Researcher: How does an antibody grip a loop-rich site where acidic side chains sit among small and nonpolar ones? The target is the medium/long-chain acyl-CoA thioesterase YigI: MSLSPIQVSQGFNLMLGVQLLDWTAQGVTGQMRLRADMLNSAGIAHGGVYCSLLDFACGVAGCHAPEGEPRKFCVTLSLNTNFIASAVEGDLLTVRARRVGGGSRLFFAEAEIHNEDGALLAKGSGAFRHISPRNQDMRG

The starting Fv, its heavy chain (HC) and light chain (LC) each numbered sequentially, is: VH: EVQLQQSGAELVKPGASVKLSCTASGFDFTSYAIHWVKQRPEQGLEWIGRIVPANGDTRYDPKFQGKATITADTSSNSAYLQVSSLTSEDTAVYYCARRPDDSRALLYWGQGTSVTVSS VL: DIQMTQTTSSLSASLGDRVTISCRASQDISTLLNWYQQKPDGTVKLLIYYASRLQSGVPSRFSGSGSGTDYSLTISNLEQEDVATYFCQQSDDTIWTFGGGTKLEIK

Computed backbone of the complex, before any changes:
């Protein structure tokens, strides 16, 4: 057991139930079980669930802070998503994301979702803006 | 049509190793895990493990760690099960299998390969 | 590993009977439970997936139910072709496990 789940979520992301298995400066790996309330009317994963998982992972990848340093936060400016293959209830989805560019104010990230068979389900890329803790508190 | 064609029956001596093959056709081999299942004579089914052909990732039931080795060759669309240090407990039929797109079950099964370990 | 237990190893019934085969998981498997039929010739077929969903091509006299740790397969109106061994199997974990099997015979 080389990885432990990392609790980073509140609100909507807590509802998703994604577990972070690895989170470093180089990127993030997370997993989420596809639940019945995440399906579309055809009985497969809702596209919005893929978008939500990609958005979360990209943001987390760009907001890594070493242990003992203040947590970083961000907001999404854009996210582009390609839906490639479907998933069914009970599937364990793995998202991997990494920062691919940017600076102290803005960053860019990309992510992919795979199922347990190694099939690529979705890809995403986006732009994100760092926010200060004071702005976060004012949202309140 | 999805097909999993397994290699023929094996008669092998104790202490040896055997390598069984499972050749896939009718689907993209790199998009599906291949599972291996053991059944001893007059016994139940035992899940051995599975391989993800795209990257070679494997998962084994702990009972088969060190006994079984699963590999895949994407150029030949084939998965392999190697069983080492054979004993009479390894006498069994070995199946390969694959899940369908719409469930987390084993729908497609190979015909099985009988392995007999005798002196 | 999640242990799958079928306490009845063999079962004898008459043509036309209703038969129920039980399966218990060592922990909650969220209905990620499959049922398989293995004929005497060794052929294995998927019957039920997700505890209660009938696989395409399987006769409607087969049904599954259960949740949490307790699951069952029911065969209504038993026919001669139903002579087989029935296995439950969980796919909730990354390591998949089968129950020990229940052998069904016609008396």
């Amino acid at each position: 057991m080389s990885l432990s789940p990392i609790q980073v979520s509140q609100g909507f992301n807590l509802m998703l139930g994604v577990q972070l298995l690895d989170w470093t400066a180089q990127g993030v790996t997370g997993q989420m079980r596809l639940r019945a309330d995440m399906l579309n009317s055809a009985g497969i994963a809702h596209g919005g669930v893929y978008c939500s998982l990609l958005d979360f992972a990209c943001g987390v990848a760009g907001c890594h802070a070493p242990e003992g340093e203040p947590r970083k936060f961000c907001v999404t400016l854009s996210l582009n998503t390609n839906f490639i293959a479907s998933a069914v209830e009970g599937d364990l989805l793995t998202v991997r994301a990494r920062r691919v560019g940017g600076g102290s104010r803005l960053f860019f990230a990309e992510a992919e979702i795979h199922n347990e068979d190694g099939a690529l389900l979705a890809k995403g890329s986006g732009a994100f803006r760092h926010i200060s803790p004071r702005n976060q508190d004012m949202r309140g | 049509e999805v097909q999993l064609q397994q290699s023929g029956a094996e008669l092998v001596k104790p202490g040896a190793s055997v390598k069984l093959s499972c050749t896939a056709s009718g689907f993209d081999f790199t998009s599906y895990a291949i599972h291996w299942v053991k059944q001893r004579p007059e016994q139940g089914l035992e899940w051995i493990g599975r391989i993800v052909p795209a990257n070679g990732d494997t998962r084994y039931d702990p009972k088969f760690q060190g006994k079984a080795t699963i590999t895949a060759d994407t150029s030949s669309n084939s998965a392999y099960l190697q069983v080492s240090s054979l004993t009479s407990e390894d006498t069994a039929v070995y199946y390969c299998a694959r899940r369908p797109d719409d469930s987390r079950a084993l729908l497609y099964w190979g015909q099985g390969t009988s392995v007999t370990v005798s002196s | 590993d999640i242990q799958m237990t079928q306490t009845t190893s063999s079962l004898s019934a008459s043509l036309g009977d209703r038969v129920t085969i039980s399966c218990r998981a060592s922990q909650d498997i969220s209905t990620l439970l499959n049922w398989y039929q293995q004929k005497p010739d060794g052929t294995v077929k998927l019957l039920i997936y997700y505890a209660s969903r009938l696989q395409s091509g399987v006769p409607s006299r087969f049904s599954g139910s259960g949740s949490g740790t307790d699951y069952s397969l029911t065969i209504s109106n038993l026919e001669q072709e139903d002579v087989a061994t029935y296995f439950c199997q969980q796919s909730d974990d990354t390591i998949w496990t089968f129950g020990g099997g229940t052998k069904l015979e016609i008396k």

Modeller: It must accommodate both charge and shape. Every structure and outcome here is computed, not measured.

Researcher: HC R99 forms a salt bridge with target D91 and rests against D117. What does R to F at position 99 do?

Modeller: The modelled interface deteriorates sharply, and no reliable pose emerges. Phenylalanine cannot pair with a carboxylate, which probably matters between two aspartates.

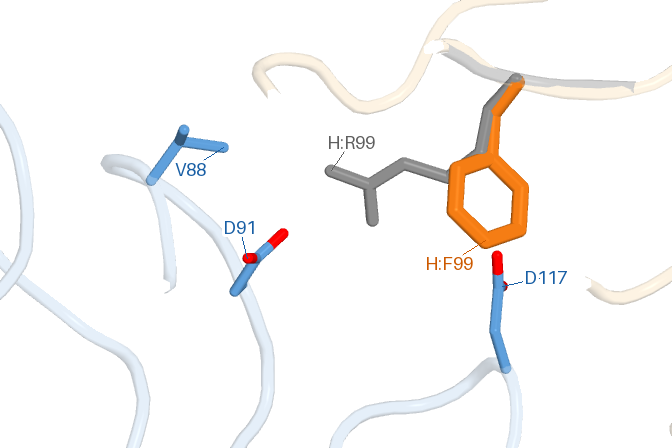
HC R to F at position 99, overlaid on the earlier pose near V88, D91 and D117, with the old side chain gray, the new orange and target residues blue. Each close-up shows one of several predicted models, with close polar atoms joined by dashes; a bond that most other predictions lack is treated as absent in the text.

Researcher: LC T94 grazes target L92 and E116. What about T to Y at position 94?

Modeller: It scores below the starting design. Its placement is uncertain, so crowding by the ring is only a guess.

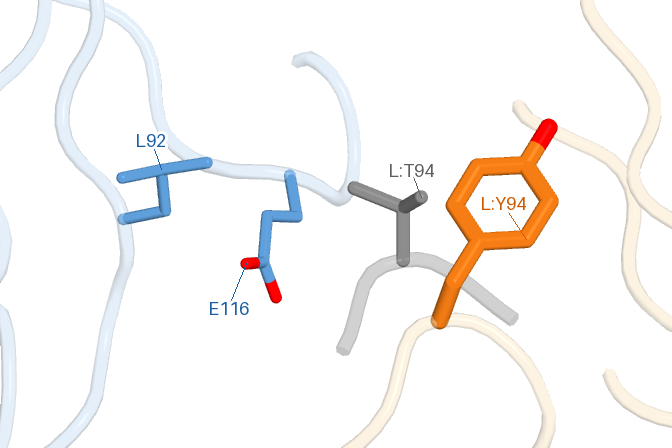
LC T to Y at position 94, beside target L92 and E116.

Researcher: Consider HC R to S at position 99 with D to G at position 102. The arginine pairs with target D91, and the aspartate brushes V88.

Modeller: Together they are predicted to diminish binding greatly, leaving no trustworthy pose. I suspect the missing salt bridge, though neither substitution is isolated.

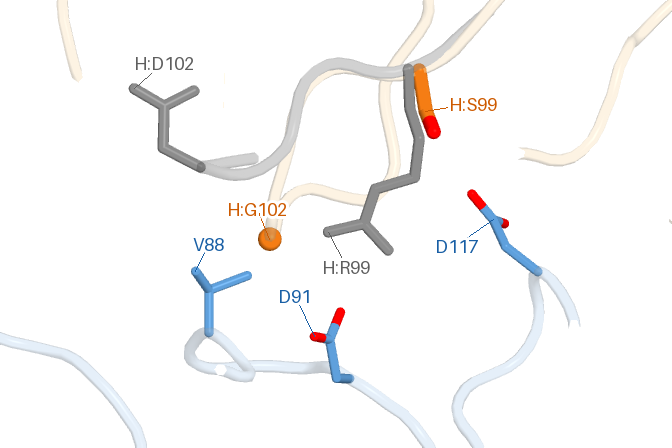
HC R to S at position 99 and D to G at position 102, overlaid on the earlier pose near target V88, D91 and D117.

Researcher: HC A33 sits against target D117. How does A to Y at position 33 fare?

Modeller: It is far inferior by the score and cannot be placed with confidence. A space that suits a methyl group may not admit a ring.

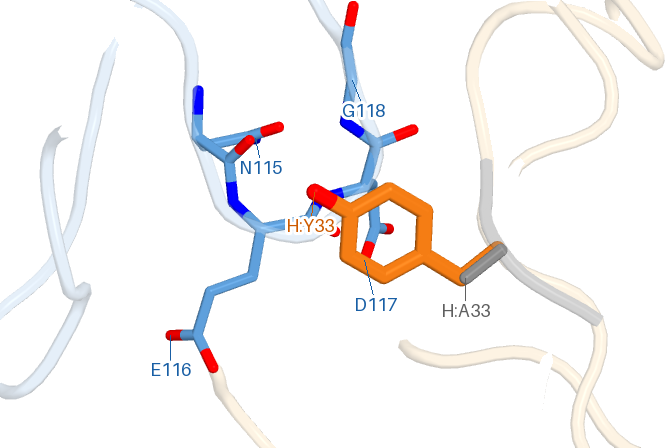
HC A to Y at position 33, overlaid on the earlier pose near target N115 through G118.

Researcher: And HC A to D at position 33, at that same contact?

Modeller: The modelled interface deteriorates severely, again without a dependable pose. Aspartate also outgrows alanine, and would likely repel target D117.

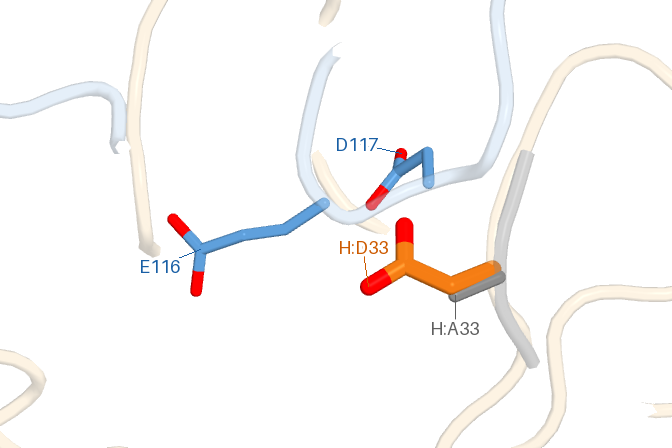
HC A to D at position 33, overlaid on the earlier pose near target E116 and D117.

Researcher: HC D102 only skims target V88. What happens with D to S at position 102?

Modeller: The modelled interface improves, making this the best design so far. Serine still skims V88, while HC A33 gains a backbone hydrogen bond to target D117. Shedding negative charge may let the binder settle closer to this acidic surface.

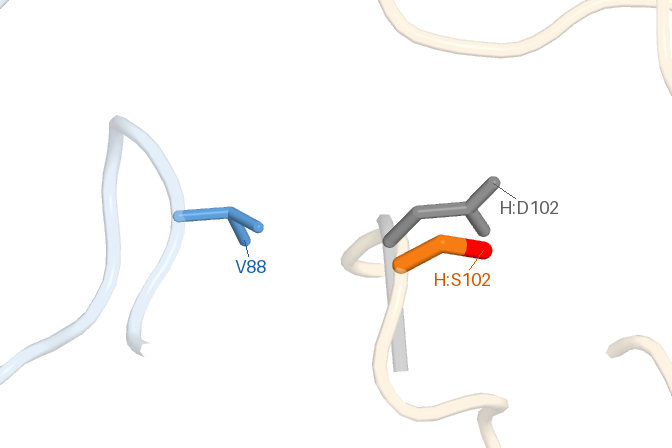
HC D to S at position 102, beside target V88.

Researcher: Building on that, take HC S to R at position 31 with LC D to G at position 92. The serine lies against target A119, and the aspartate now just reaches target R33.

Modeller: The pair is predicted to boost binding, and both carry forward. The contacts stay much the same and do not explain the gain. Both substitutions make the binder more positive, which may help, but neither earns separate credit.

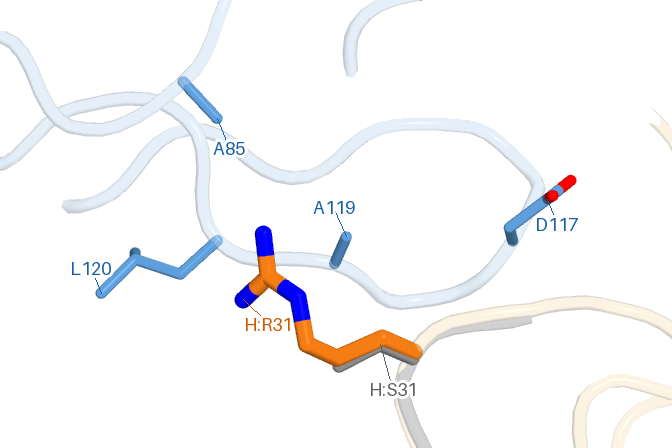
HC S to R at position 31, near target A85, D117, A119 and L120.

Researcher: HC Y32 grazes target D117, and LC Y50 lies against E89 and hydrogen-bonds to it. What about HC Y to H at position 32 with LC Y to R at position 50?

Modeller: They score level with the best design so far and are not kept. Histidine still grazes D117, and arginine meets E89 without the hydrogen bond or a salt bridge. Positive charge near an acid does not guarantee pairing.

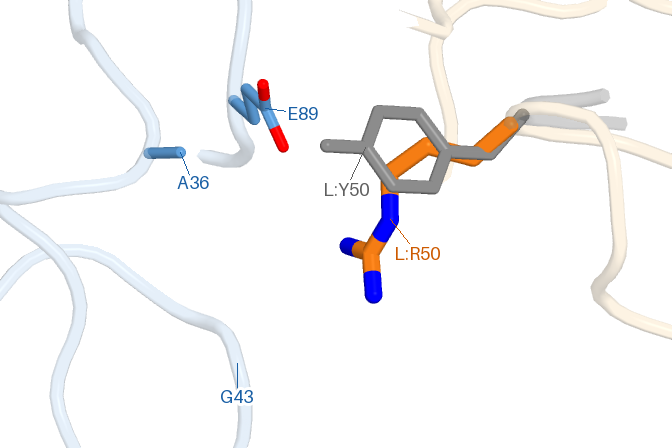
LC Y to R at position 50, near target A36, G43 and E89.

Researcher: What of HC R to K at position 99, the partner of target D91?

Modeller: It scores far below the best design so far, with no credible pose. Lysine keeps the charge, so all three replacements suggest a need for arginine's reach or its flat, hydrogen-bonding guanidinium group.

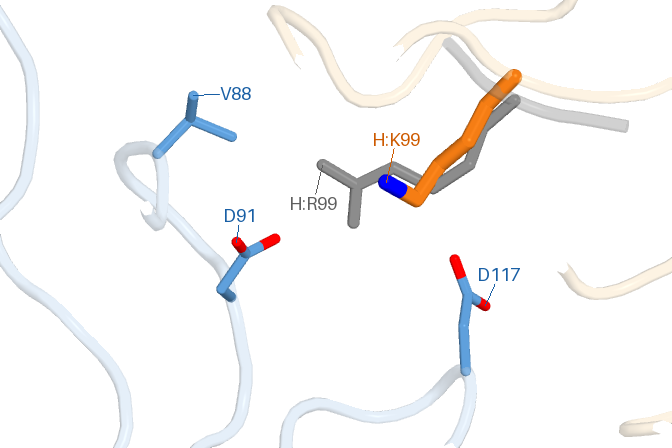
HC R to K at position 99, near target V88, D91 and D117.

Researcher: HC V52 presses against target D117. What does V to A at position 52 give?

Modeller: It is superior by the score and becomes the best design so far. Alanine still meets D117, although HC R99 no longer does. HC R31 gains a hydrogen bond to the backbone of target L120, and HC R50 one to the backbone of E116. The smaller side chain perhaps lets this loop nestle closer.

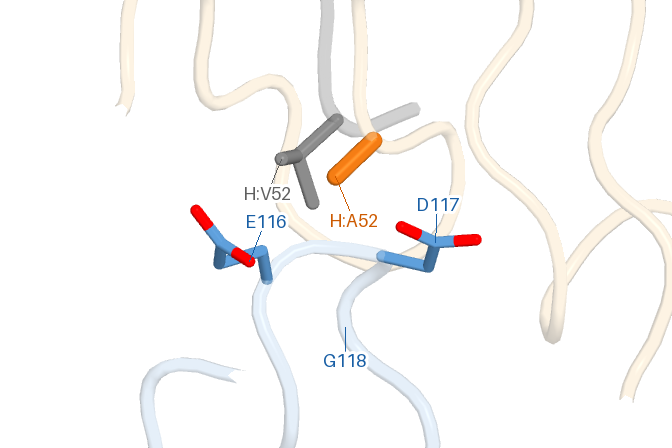
HC V to A at position 52, beside target E116, D117 and G118.

Researcher: HC R31 now has that L120 bond and rests on target A119. How about R to F at position 31?

Modeller: The modelled interface deteriorates. Phenylalanine merely brushes target D117 and A119, and its ring cannot supply the hydrogen bond, a plausible cause.

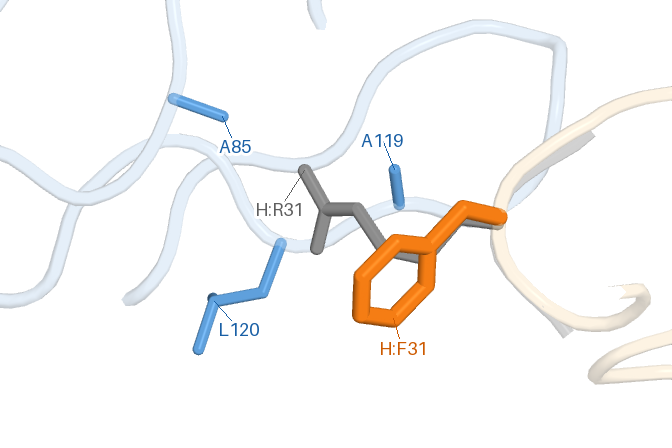
HC R to F at position 31, near target A85, A119 and L120.

Researcher: HC R104 forms salt bridges with target D91 and E116, lies against G90 and D91, and hydrogen-bonds to the G90 backbone, but sits near the like-charged target R33. What about R to M at position 104?

Modeller: It is predicted to diminish binding greatly. Methionine lies against V88, G90 and D91 but makes none of those polar bonds. HC A33 also loses its hydrogen bond to D117, while HC R99 gains a salt bridge there. Arginine's network apparently outweighs any repulsion.

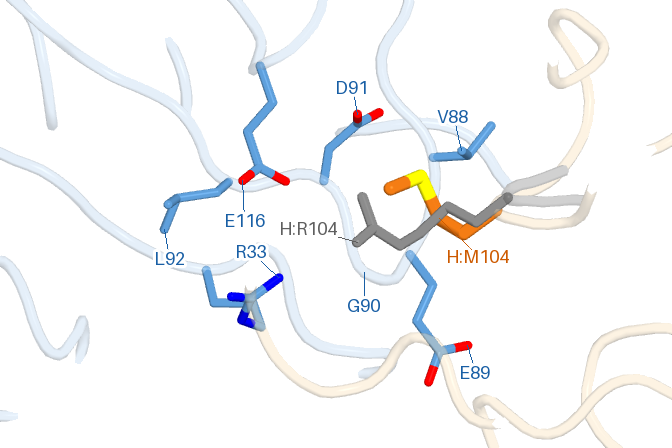
HC R to M at position 104, near target R33, V88, G90, D91 and E116.

Researcher: Take HC R to I at position 31 with A to I at position 33. The arginine engages target A119 and L120, and the alanine holds D117.

Modeller: The pair is far inferior by the score, and its pose is unresolved. Losing a hydrogen bond at 31 and adding bulk at 33 could each contribute.

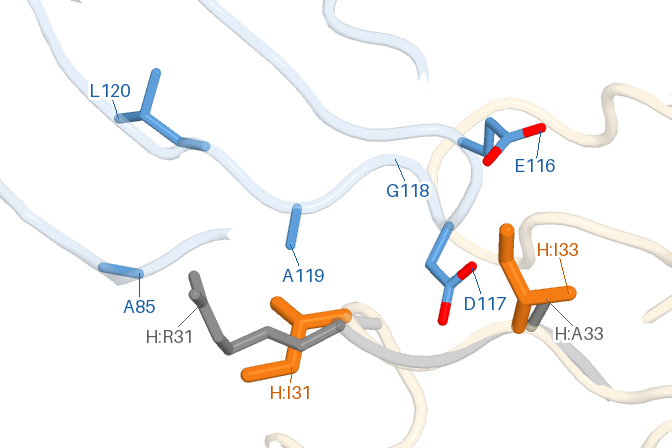
HC R to I at position 31 and A to I at position 33, overlaid on the earlier pose near target A85, D117, A119 and L120.

Researcher: LC Y50 covers target E89 and hydrogen-bonds to its backbone. What follows from Y to T at position 50?

Modeller: The modelled interface is essentially unchanged, and tyrosine stays. Threonine scarcely reaches E89, but LC L32 now rests against it, possibly compensating.

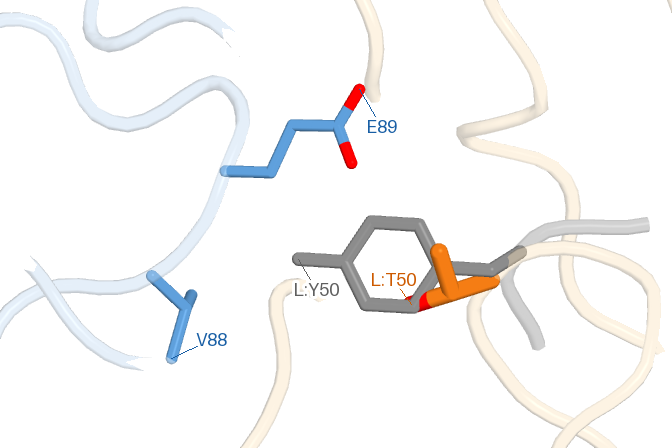
LC Y to T at position 50, beside target V88 and E89.

Researcher: And HC R to V at position 31 with LC Y to F at position 50? The old side chains hydrogen-bond to the backbones of target L120 and E89, respectively.

Modeller: They score below the best design so far. Valine still meets A119, and phenylalanine lies against V88 and E89, but both hydrogen bonds vanish. Since LC position 50 tolerates threonine, I suspect the valine, without proof.

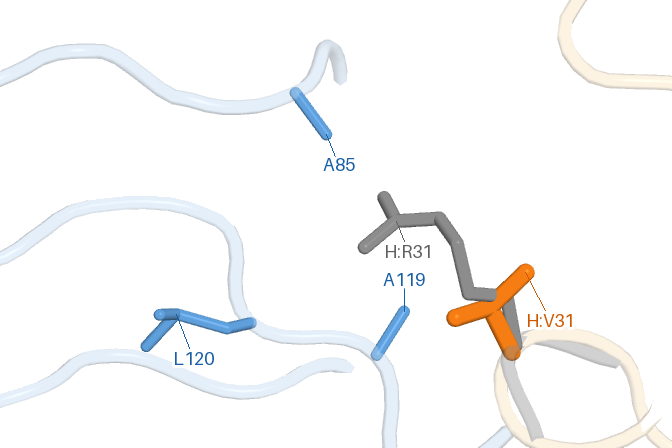
HC R to V at position 31, near target A85, A119 and L120.

Researcher: Which design is best overall?

Modeller: The one combining HC S to R at position 31, V to A at position 52 and D to S at position 102 with LC D to G at position 92. It scores far above the start, with a confidently modelled interface: VH: EVQLQQSGAELVKPGASVKLSCTASGFDFTRYAIHWVKQRPEQGLEWIGRIAPANGDTRYDPKFQGKATITADTSSNSAYLQVSSLTSEDTAVYYCARRPDSSRALLYWGQGTSVTVSS VL: DIQMTQTTSSLSASLGDRVTISCRASQDISTLLNWYQQKPDGTVKLLIYYASRLQSGVPSRFSGSGSGTDYSLTISNLEQEDVATYFCQQSGDTIWTFGGGTKLEIK

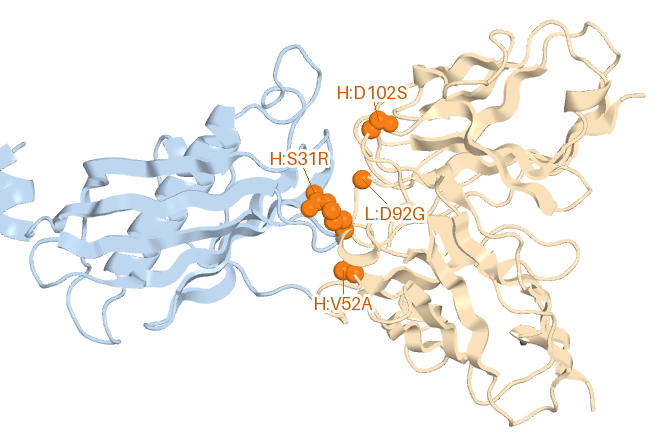
The final complex, with the target pale blue, the binder pale orange and side chains that differ from the start as orange spheres.

Researcher: What does this target want from a binder?

Modeller: The predictions favor arginine at HC 99 and 104, both pairing with target D91 and the latter also with E116. HC R31 and R50 add hydrogen bonds to the target backbone. Against target D117, they favor small alanines at HC 33 and 52, and at HC 102, serine over aspartate. LC L32 rests on target G90, while LC position 50 appears tolerant. They disfavor bulk or negative charge at HC 33, tyrosine at LC 94, nonpolar replacements at HC 31, 99 or 104, and even lysine at HC 99.